# Reading an antibody interface with a CbtA family toxin

The target is a toxin-antitoxin system toxin of the CbtA family, from Enterobacteriaceae.

Target sequence: MTEEQHHWQTVAGVLLSRHYGLTLNDTDLCEEVCVITMQEAGLRPYEAINDLAEKFDLERIDVNDYQQLSPPISLAHELRVLRELASH

Starting antibody Fv, numbered sequentially along each chain: VH: EVQLVESGGGLVQPGGSLRLSCAASGFTSRRYSMHWVRQAPGKGLEWVASINVYNGATYYADSVKGRFTISADTSKNTAYLQMNSLRAEDTAVYYCARRSLLKSKFYWGQGTLVTVSS VL: DIQMTQSPSSLSASVGDRVTITCRASQSILFYLAWYQQKPGKAPKLLIYSAAILQSGVPSRFSGSRSGTDFTLTISSLQPEDFATYYCQQLDRPPSTFGQGTKVEIK

A model of the two together, with the target as the first chain:
């Protein structure tokens, strides 16, 4: 896996943990081929996590959903992770 | 060790009804989907129905809509397929399958035979 | 609904041959594709999931690949126990459709 692919996977892992309480190993995103496929499709990490959340009806752990929906995560959530990772 | 066991197959007349059961054991996840897949004699695999156990969403193949109903009892780790208005073309081995949440693969049962014949 | 077009419908091959089976999805399914082997009277056996991930206990002569919506199962050196019917299945969205199957027969 390239450095860019590994970085993509790391960001996806943080989003998955923070917003859904899951790990990469709970999902197909632990697999190199799945990370590559998402990148080739032009999906950012938050978009890939939203794809999983829709397919598997995942429930957010970090918000109160008052419309009986777990709202999707956004680019803003991802940018926060990127800023946090860059500050090291 | 994980296991799926189908039951309830048998011989039934056209227009009749059967209820298939799929008992699961050895699984620990509460978030999963259950699927029924059938195979007519000498034919390929046909996906029939699924239920997302977490939210109750159900989906059906066009060939069975309105006649078949999938359900689940999570307290018994069991899925059901209620088959009404059976036709000769519904004759098949019916497999249950479980898709563990967050993975894109099925665990399969052994199958149960349904024969619709006069 | 997503159509899975599998080819060929059958093939004849000899032990040691390289065998290639393809499935084409009618629209994007990302990596959500599985390959199965089925022998008469048995449930389907998972070979490959997520397009290219080898299931535990499956011999390394089996491999899967993806190019866009085209998916390939390859058997690098066919063995006597590999004569069976093979199916692809998309798992992206319901209905979770199968390809028509490919029967691999001894030549």
């Amino acid at each position: 896996m390239t450095e860019e692919q590994h970085h993509w996977q790391t960001v996806a892992g943080v989003l998955l943990s923070r917003h859904y309480g899951l790990t990469l190993n709970d999902t197909d995103l632990c697999e190199e081929v799945c990370v590559i496929t998402m990148q080739e499709a032009g999906l950012r990490p938050y978009e890939a996590i939203n794809d999983l959340a829709e397919k598997f009806d995942l429930e957010r752990i970090d918000v109160n959903d008052y419309q009986q929906l777990s709202p999707p995560i956004s680019l803003a959530h991802e940018l926060r992770v990127l800023r946090e990772l860059a500050s090291h | 060790e994980v296991q799926l066991v189908e039951s309830g197959g048998g011989l039934v007349q056209p227009g009749g009804s059967l209820r298939l059961s799929c008992a699961a054991s050895g699984f620990t996840s509460r978030r999963y989907s259950m699927h029924w897949v059938r195979q007519a004699p000498g034919k390929g695999l046909e996906w029939v129905a699924s239920i997302n156990v977490y939210n109750g969403a159900t989906y059906y193949a066009d060939s069975v809509k309105g006649r078949f109903t999938i359900s689940a009892d999570t307290s018994k780790n069991t899925a059901y397929l209620q088959m009404n208005s059976l036709r000769a073309e519904d004759t098949a081995v019916y497999y249950c399958a479980r898709r563990s949440l967050l993975k894109s693969k099925f665990y399969w049962g052994q199958g149960t035979l349904v024969t619709v014949s006069s | 609904d997503i159509q899975m077009t599998q080819s060929p419908s059958s093939l004849s091959a000899s032990v040691g041959d390289r065998v290639t089976i393809t499935c084409r999805a009618s629209q994007s399914i990302l990596f959500y594709l599985a390959w199965y082997q089925q022998k008469p009277g048995k449930a389907p056996k998972l070979l490959i999931y997520s397009a290219a991930i080898l299931q535990s206990g499956v011999p390394s002569r089996f491999s899967g690949s993806r190019s866009g919506t085209d998916f390939t199962l390859t058997i690098s050196s066919l063995q006597p126990e590999d004569f069976a019917t093979y199916y692809c299945q998309q798992l992206d969205r319901p209905p979770s459709t199968f390809g028509q199957g490919t029967k691999v027969e001894i030549k």

All structures here are computer models, and every effect on binding is predicted from them rather than measured.

## 1. What does VH Y54F do?

VH Tyr54, in CDR-H2, lies against target Asp57 and Glu59 and hydrogen bonds to Glu59. Phenylalanine keeps the ring without its hydroxyl.

Prediction: no real change, so the starting design stays. Phe54 still rests on Asp57 but loses Glu59. That hydrogen bond seems to be worth little, perhaps because water can replace it.

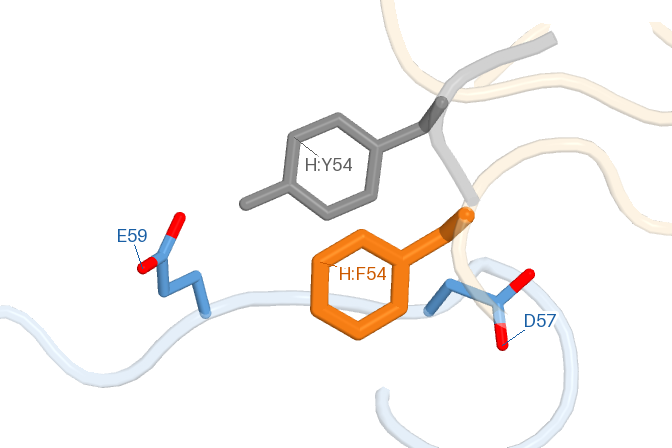
VH Y54F beside target Asp57 and Glu59, with the old side chain in gray, the new one in orange and target residues in blue. Only one of the repeated predictions is pictured each time, with dashes for its possible hydrogen bonds; only those that persist from model to model count as bonds in the text.

## 2. What happens with VH L102G?

VH Leu102, in CDR-H3, packs against target Leu22, Asp26, Thr27, Phe56 and Leu58. Glycine removes its side chain entirely.

Prediction: about even, and the substitution is not kept. The packing disappears, as do CDR-H2 hydrogen bonds to target Asp57 and Glu59, while Gly102 forms a backbone-to-backbone hydrogen bond with target Asp28. That bond may compensate, or the leucine may matter less than it appears to.

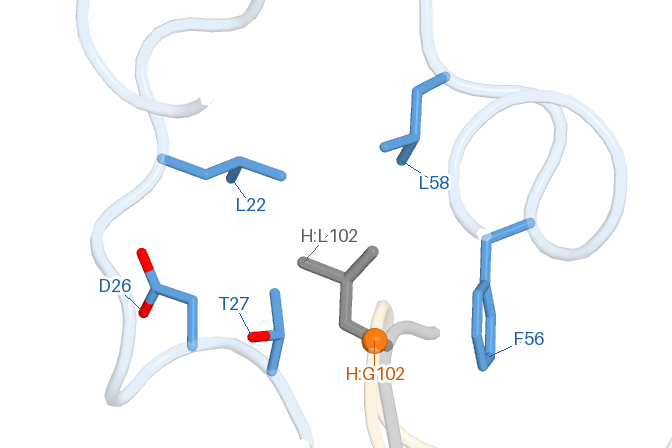
VH L102G with target Leu22, Asp26, Thr27, Phe56 and Leu58.

## 3. How do VH N52F and VL D92K fare together?

VH Asn52, in CDR-H2, hydrogen bonds to target Asp57. VL Asp92, in CDR-L3, forms a salt bridge with target Lys55.

Prediction: a large loss, and the variant is dropped. The complex cannot be modelled with confidence, so there are no new contacts to read. Lys92 could be repelled by Lys55, and a bulky Phe52 could crowd its neighbors, but either might be responsible.

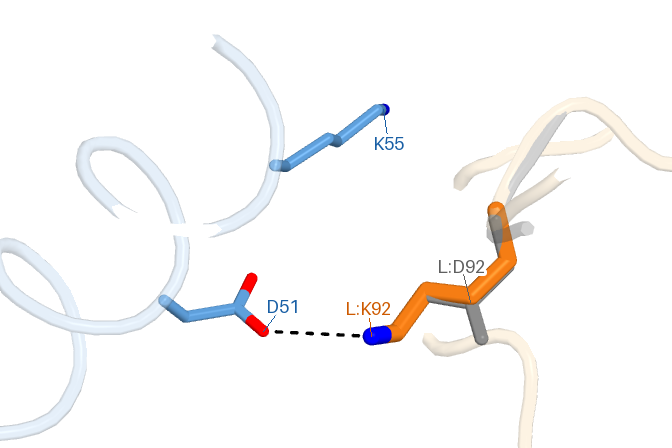
VL D92K with target Asp51 and Lys55.

## 4. What about VH N55G with VL F31Q?

VH Asn55, in CDR-H2, touches and hydrogen bonds to target Asp57. VL Phe31, in CDR-L1, covers target Asp28 and the helical residues Cys34, Thr37 and Met38.

Prediction: essentially unchanged, so neither is adopted. Gly55 bonds to Asp57 through its backbone, and Gln31 keeps Cys34 and Thr37. VH Leu102 loses its hydrophobic partners, while VH Lys103 gains a salt bridge to target Glu31. These shifts may cancel out.

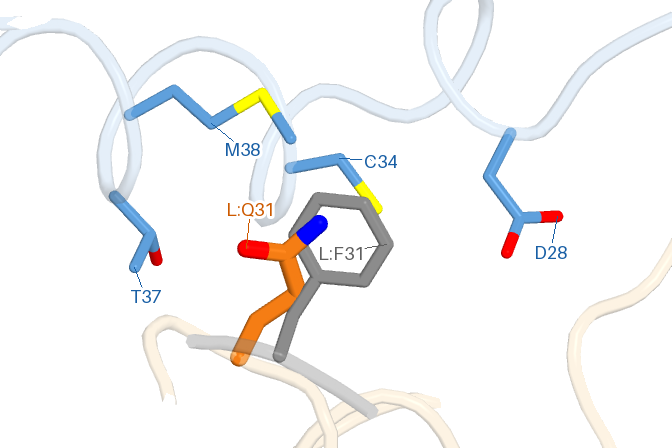
VL F31Q with target Asp28, Cys34, Thr37 and Met38.

## 5. Where do VH N52G and VL I53V lead?

This variant removes the VH Asn52 side chain, which bonds to target Asp57. It also shortens VL Ile53, a CDR-L2 residue lying against target Glu31 and Val33.

Prediction: a gain, making this the best design so far. Gly52 has no lasting target contact, Val53 keeps only Glu31, and VL framework residue Arg66 adds a hydrogen bond to target Thr37. The contacts do not readily explain the gain. Smaller side chains may let the loops settle better, though neither substitution is tested alone.

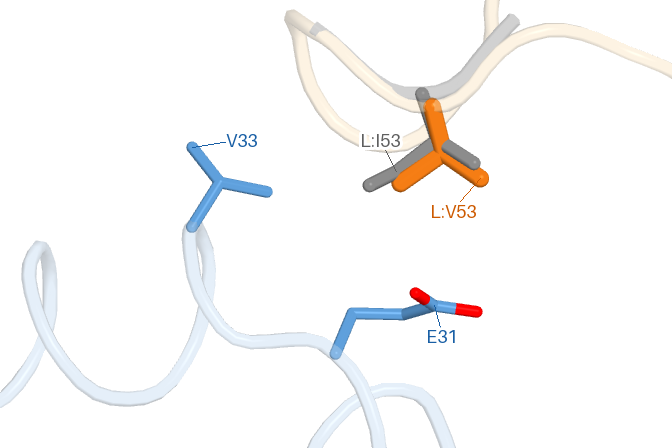
VL I53V with target Glu31 and Val33.

## 6. What follows from VH R99P and VL Y32M?

VH Arg99, in CDR-H3, packs against target Phe56. VL Tyr32, in CDR-L1, hydrogen bonds to target Asp51 while lying along Lys55.

Prediction: the pair brings a large loss and is discarded. Pro99 makes no steady target contact, and Met32 keeps Lys55 but loses the bond to Asp51. Both missing contacts could matter, and proline may also distort the base of CDR-H3.

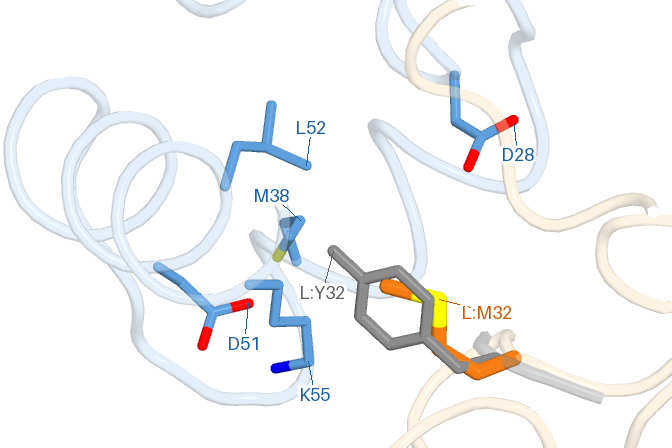
VL Y32M with target Asp51, Lys55 and nearby residues.

## 7. How does VH L102P combine with VL F31L?

In the best design so far, VH Leu102 touches target Asp26, Thr27, Phe56 and Leu58. VL Phe31 spans target Asp28, Cys34, Thr37 and Met38.

Prediction: a large loss, so both are left behind. Pro102 gives up Leu58, Leu31 gives up Asp28, and VL Arg66 loses its bonds to target Thr37 and Glu40. Earlier variants tolerate glycine at VH 102 and glutamine at VL 31, so reduced packing alone is an unlikely explanation. Proline's rigid backbone is a plausible, unproven cause.

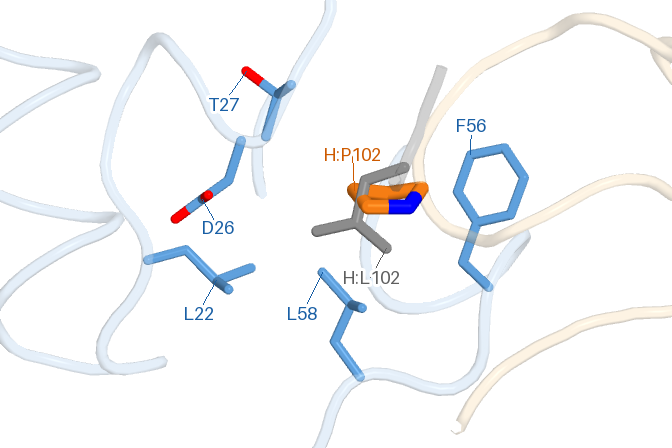
VH L102P with target Asp26, Thr27, Phe56 and Leu58.

## 8. What is the effect of VL L30D and VL D92E?

VL Leu30, in CDR-L1, packs against target Met38 and Leu43. VL Asp92 pairs with target Lys55 while sitting near the like-charged target Asp51.

Prediction: this variant is set aside with a large loss. Glu92 keeps the salt bridge and adds other contacts with Lys55, but Asp30 has no stable hold on the target. Neighboring VL packing on target Val33 and Thr37 also goes. The likelier culprit is the charge replacing leucine beside a hydrophobic patch, although Glu92 cannot be cleared.

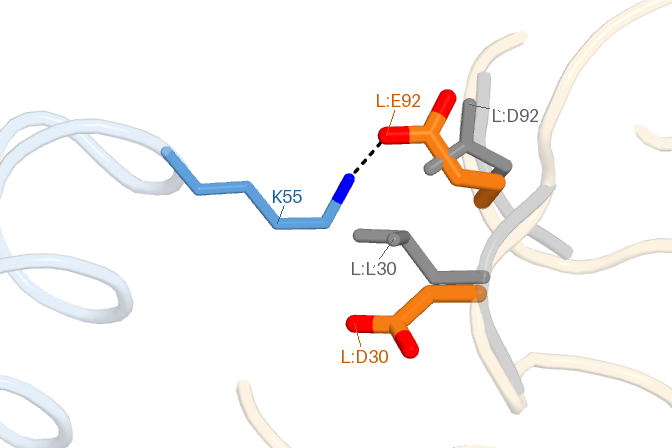
VL L30D and D92E with target Lys55, the old binder overlaid on the new pose.

## 9. What does VH R31Y change?

VH Arg31, in CDR-H1, forms a salt bridge with target Glu59 and a hydrogen bond to the backbone of target Asp57.

Prediction: a draw, and arginine stays. Tyr31 packs on target Leu58 and bonds to the Glu59 backbone, while VH Arg30 picks up a salt bridge to Glu59. The neighboring arginine probably covers for the missing charge.

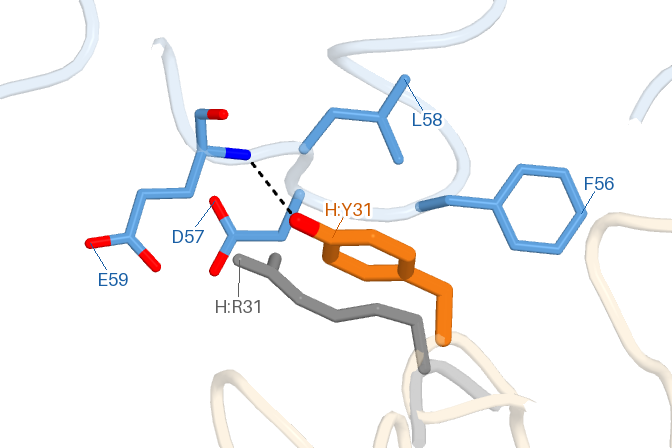
VH R31Y with target Phe56, Asp57, Leu58 and Glu59.

## 10. What happens with VH L101P?

VH Leu101, in CDR-H3, only grazes target Asp26. Proline shortens the side chain and restricts the backbone.

Prediction: a gain, and this becomes the best design so far. Pro101 merely brushes target Phe56, but VH Arg31 adds a salt bridge to target Asp57 and VH Arg99 bonds to the backbone of target Lys55. The benefit therefore looks indirect, with proline perhaps holding CDR-H3 in a shape that suits the target.

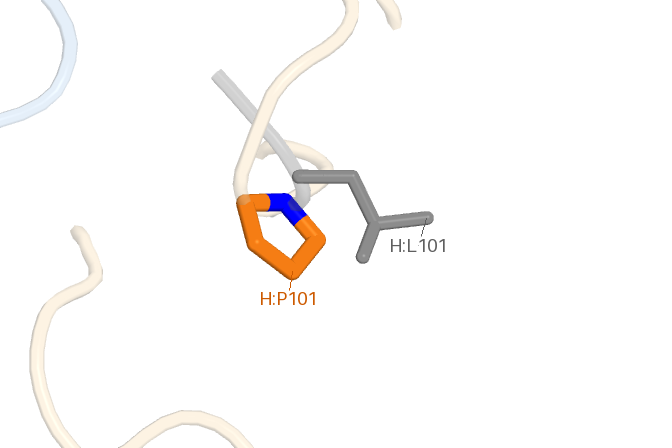
VH L101P, with the old binder overlaid on the new pose and no target residue close enough to draw.

## 11. How do VH R99M and VL S50A play out?

VH Arg99 now packs on target Phe56 and bonds to the Lys55 backbone. VL Ser50, in CDR-L2, hydrogen bonds to target Asp28.

Prediction: the pair yields a gain, and both substitutions join the best design so far. Met99 keeps the Phe56 packing, Ala50 lightly touches target Asp28, Val33 and Cys34, and VH Lys103 adds packing on target Asp26. Both original hydrogen bonds are gone, but nonpolar groups may be easier to bury here. Unlike proline, methionine still reaches Phe56, and it brings no positive charge near Lys55. The credit cannot be split.

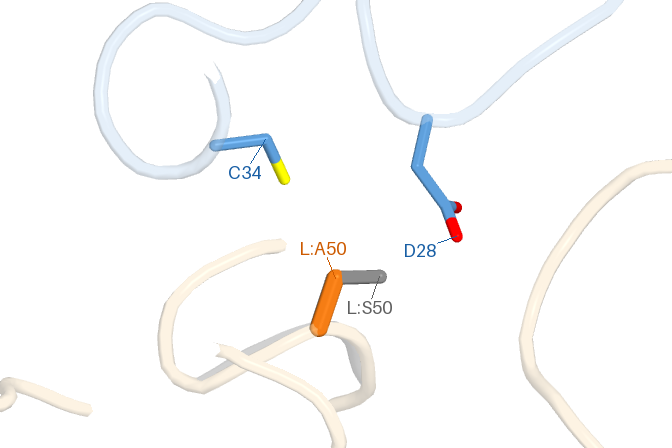
VL S50A with target Asp28 and Cys34.

## 12. What does VL Y32N do?

VL Tyr32 still hydrogen bonds to target Asp51 and packs along Lys55. Asparagine is polar too, but shorter and without a ring.

Prediction: a loss, so tyrosine remains. Asn32 bonds to Lys55, as do VH Ser104 and the backbone of VL Leu91. However, the Asp51 bond and the ring's packing vanish, and VH Lys103 loses its contacts with target Asp26 and Thr27. The new bonds apparently cannot replace a side chain that engages Asp51 and Lys55 together.

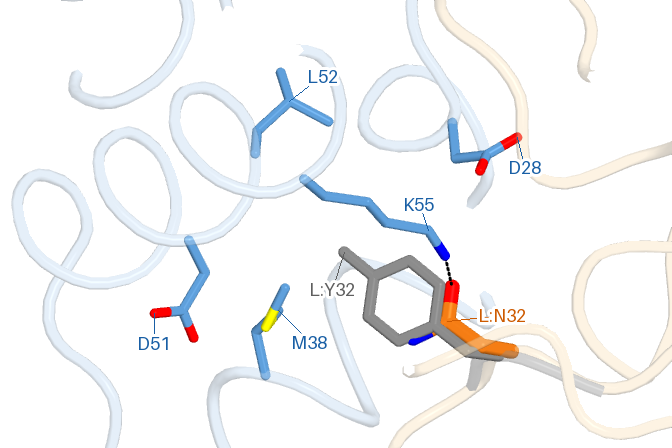
VL Y32N with target Asp51, Lys55 and nearby residues.

## 13. What about VH R30W with VL Y32K?

VH Arg30, in CDR-H1, forms a salt bridge with target Glu59. VL Tyr32 spans the oppositely charged target residues Asp51 and Lys55.

Prediction: a large loss, and neither is carried forward. Trp30 finds no steady partner, and VH Arg31 loses its bonds to target Asp57. Lys32 makes a salt bridge with Asp51 but sits close to the positive Lys55. Repulsion, the missing ring and the disturbed CDR-H1 could all contribute.

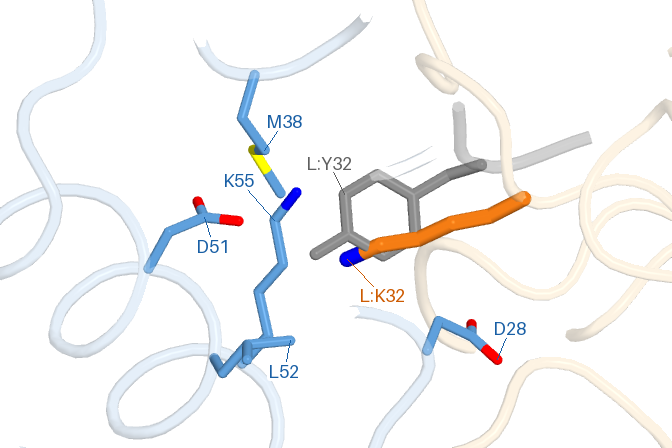
VL Y32K with target Asp51, Lys55 and nearby residues.

## 14. How do VH Y54F and VL Y32E fare?

VH Tyr54 by now only skims target Asp57. VL Tyr32 has its usual contacts with target Asp51 and Lys55.

Prediction: the result is a loss, leaving the best design so far in place. Phe54 also skims Asp57. Glu32 pairs with Lys55 but approaches the negative target Asp28, and VH Ser104 loses its side-chain bond to Asp28. Since Y54F alone is neutral in the starting design, Y32E is the likelier cause. Either charge at VL 32 seems to meet a like charge nearby.

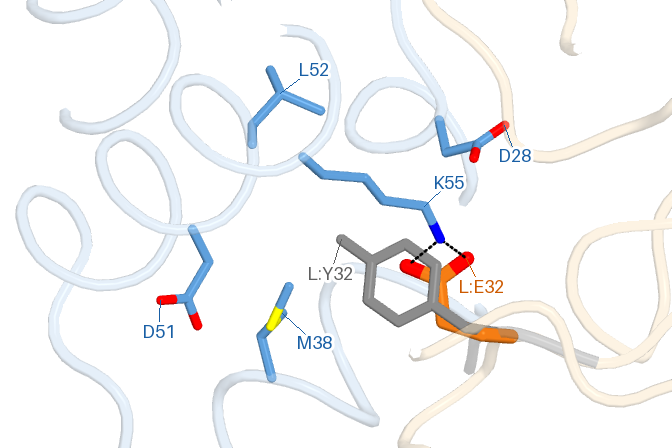
VL Y32E with target Asp28, Asp51 and Lys55.

## 15. What is the effect of VH R30N?

VH Arg30 has its salt bridge to target Glu59. Asparagine is shorter and uncharged.

Prediction: no appreciable change, and the substitution is not kept. Asn30 has no persistent target contact. The bridge appears dispensable, possibly because VH Arg31 also serves this acidic loop. That suggests the missing bridge alone does not explain the predicted loss in variant 13.

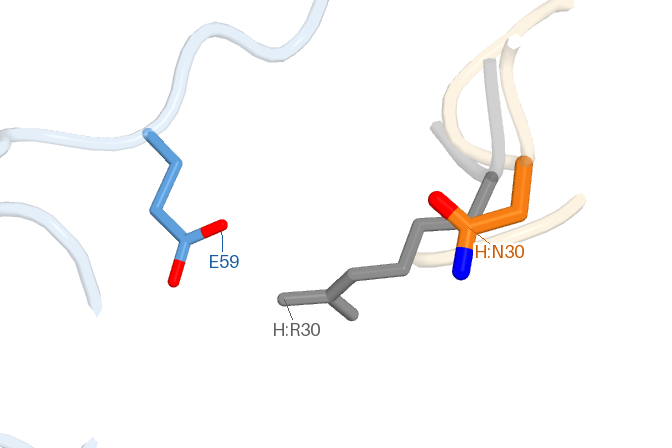
VH R30N with target Glu59.

## The final design and what this target wants

The best design overall is variant 11, which carries VH N52G, R99M and L101P with VL S50A and I53V. It shows a large predicted gain over the start, and its interface is modelled with confidence.

Final sequence: VH: EVQLVESGGGLVQPGGSLRLSCAASGFTSRRYSMHWVRQAPGKGLEWVASIGVYNGATYYADSVKGRFTISADTSKNTAYLQMNSLRAEDTAVYYCARMSPLKSKFYWGQGTLVTVSS VL: DIQMTQSPSSLSASVGDRVTITCRASQSILFYLAWYQQKPGKAPKLLIYAAAVLQSGVPSRFSGSRSGTDFTLTISSLQPEDFATYYCQQLDRPPSTFGQGTKVEIK

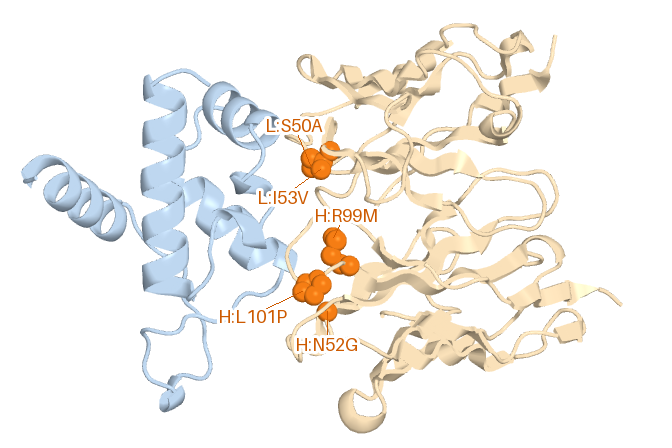
The whole final complex, with the target in pale blue, the binder in pale orange and side chains that differ from the start as orange spheres.

The predictions most clearly favor tyrosine at VL 32, a neutral ring that lies along target Lys55 and bonds to Asp51. Every variant replacing it gives a predicted loss. Around it, they favor hydrophobic VL Leu30 against target Met38 and Leu43, and an acidic VL Asp92 facing Lys55, though both are tested only in pairs. VL Phe31 covers target Cys34, Thr37 and Met38, with some apparent room for alternatives.

In CDR-H3, the predictions favor proline at VH 101 and a long nonpolar side chain at VH 99 against target Phe56. VH Lys103 and Ser104 hydrogen bond to the target stretch from Asn25 to Asp28, and VL Arg66 engages target Thr37 and Glu40, but none of these is substituted. Small residues at VH 52, VL 50 and VL 53 accompany predicted gains. VH Arg30 and Arg31 complement the target's acidic Asp57 and Glu59 loop, yet each can be replaced singly.

The predictions argue against removing the ring or adding either charge at VL 32. With less certainty, since these come from paired substitutions, they also disfavor aspartate at VL 30, lysine at VL 92, a bulky ring at VH 52 and proline at VH 99 or 102.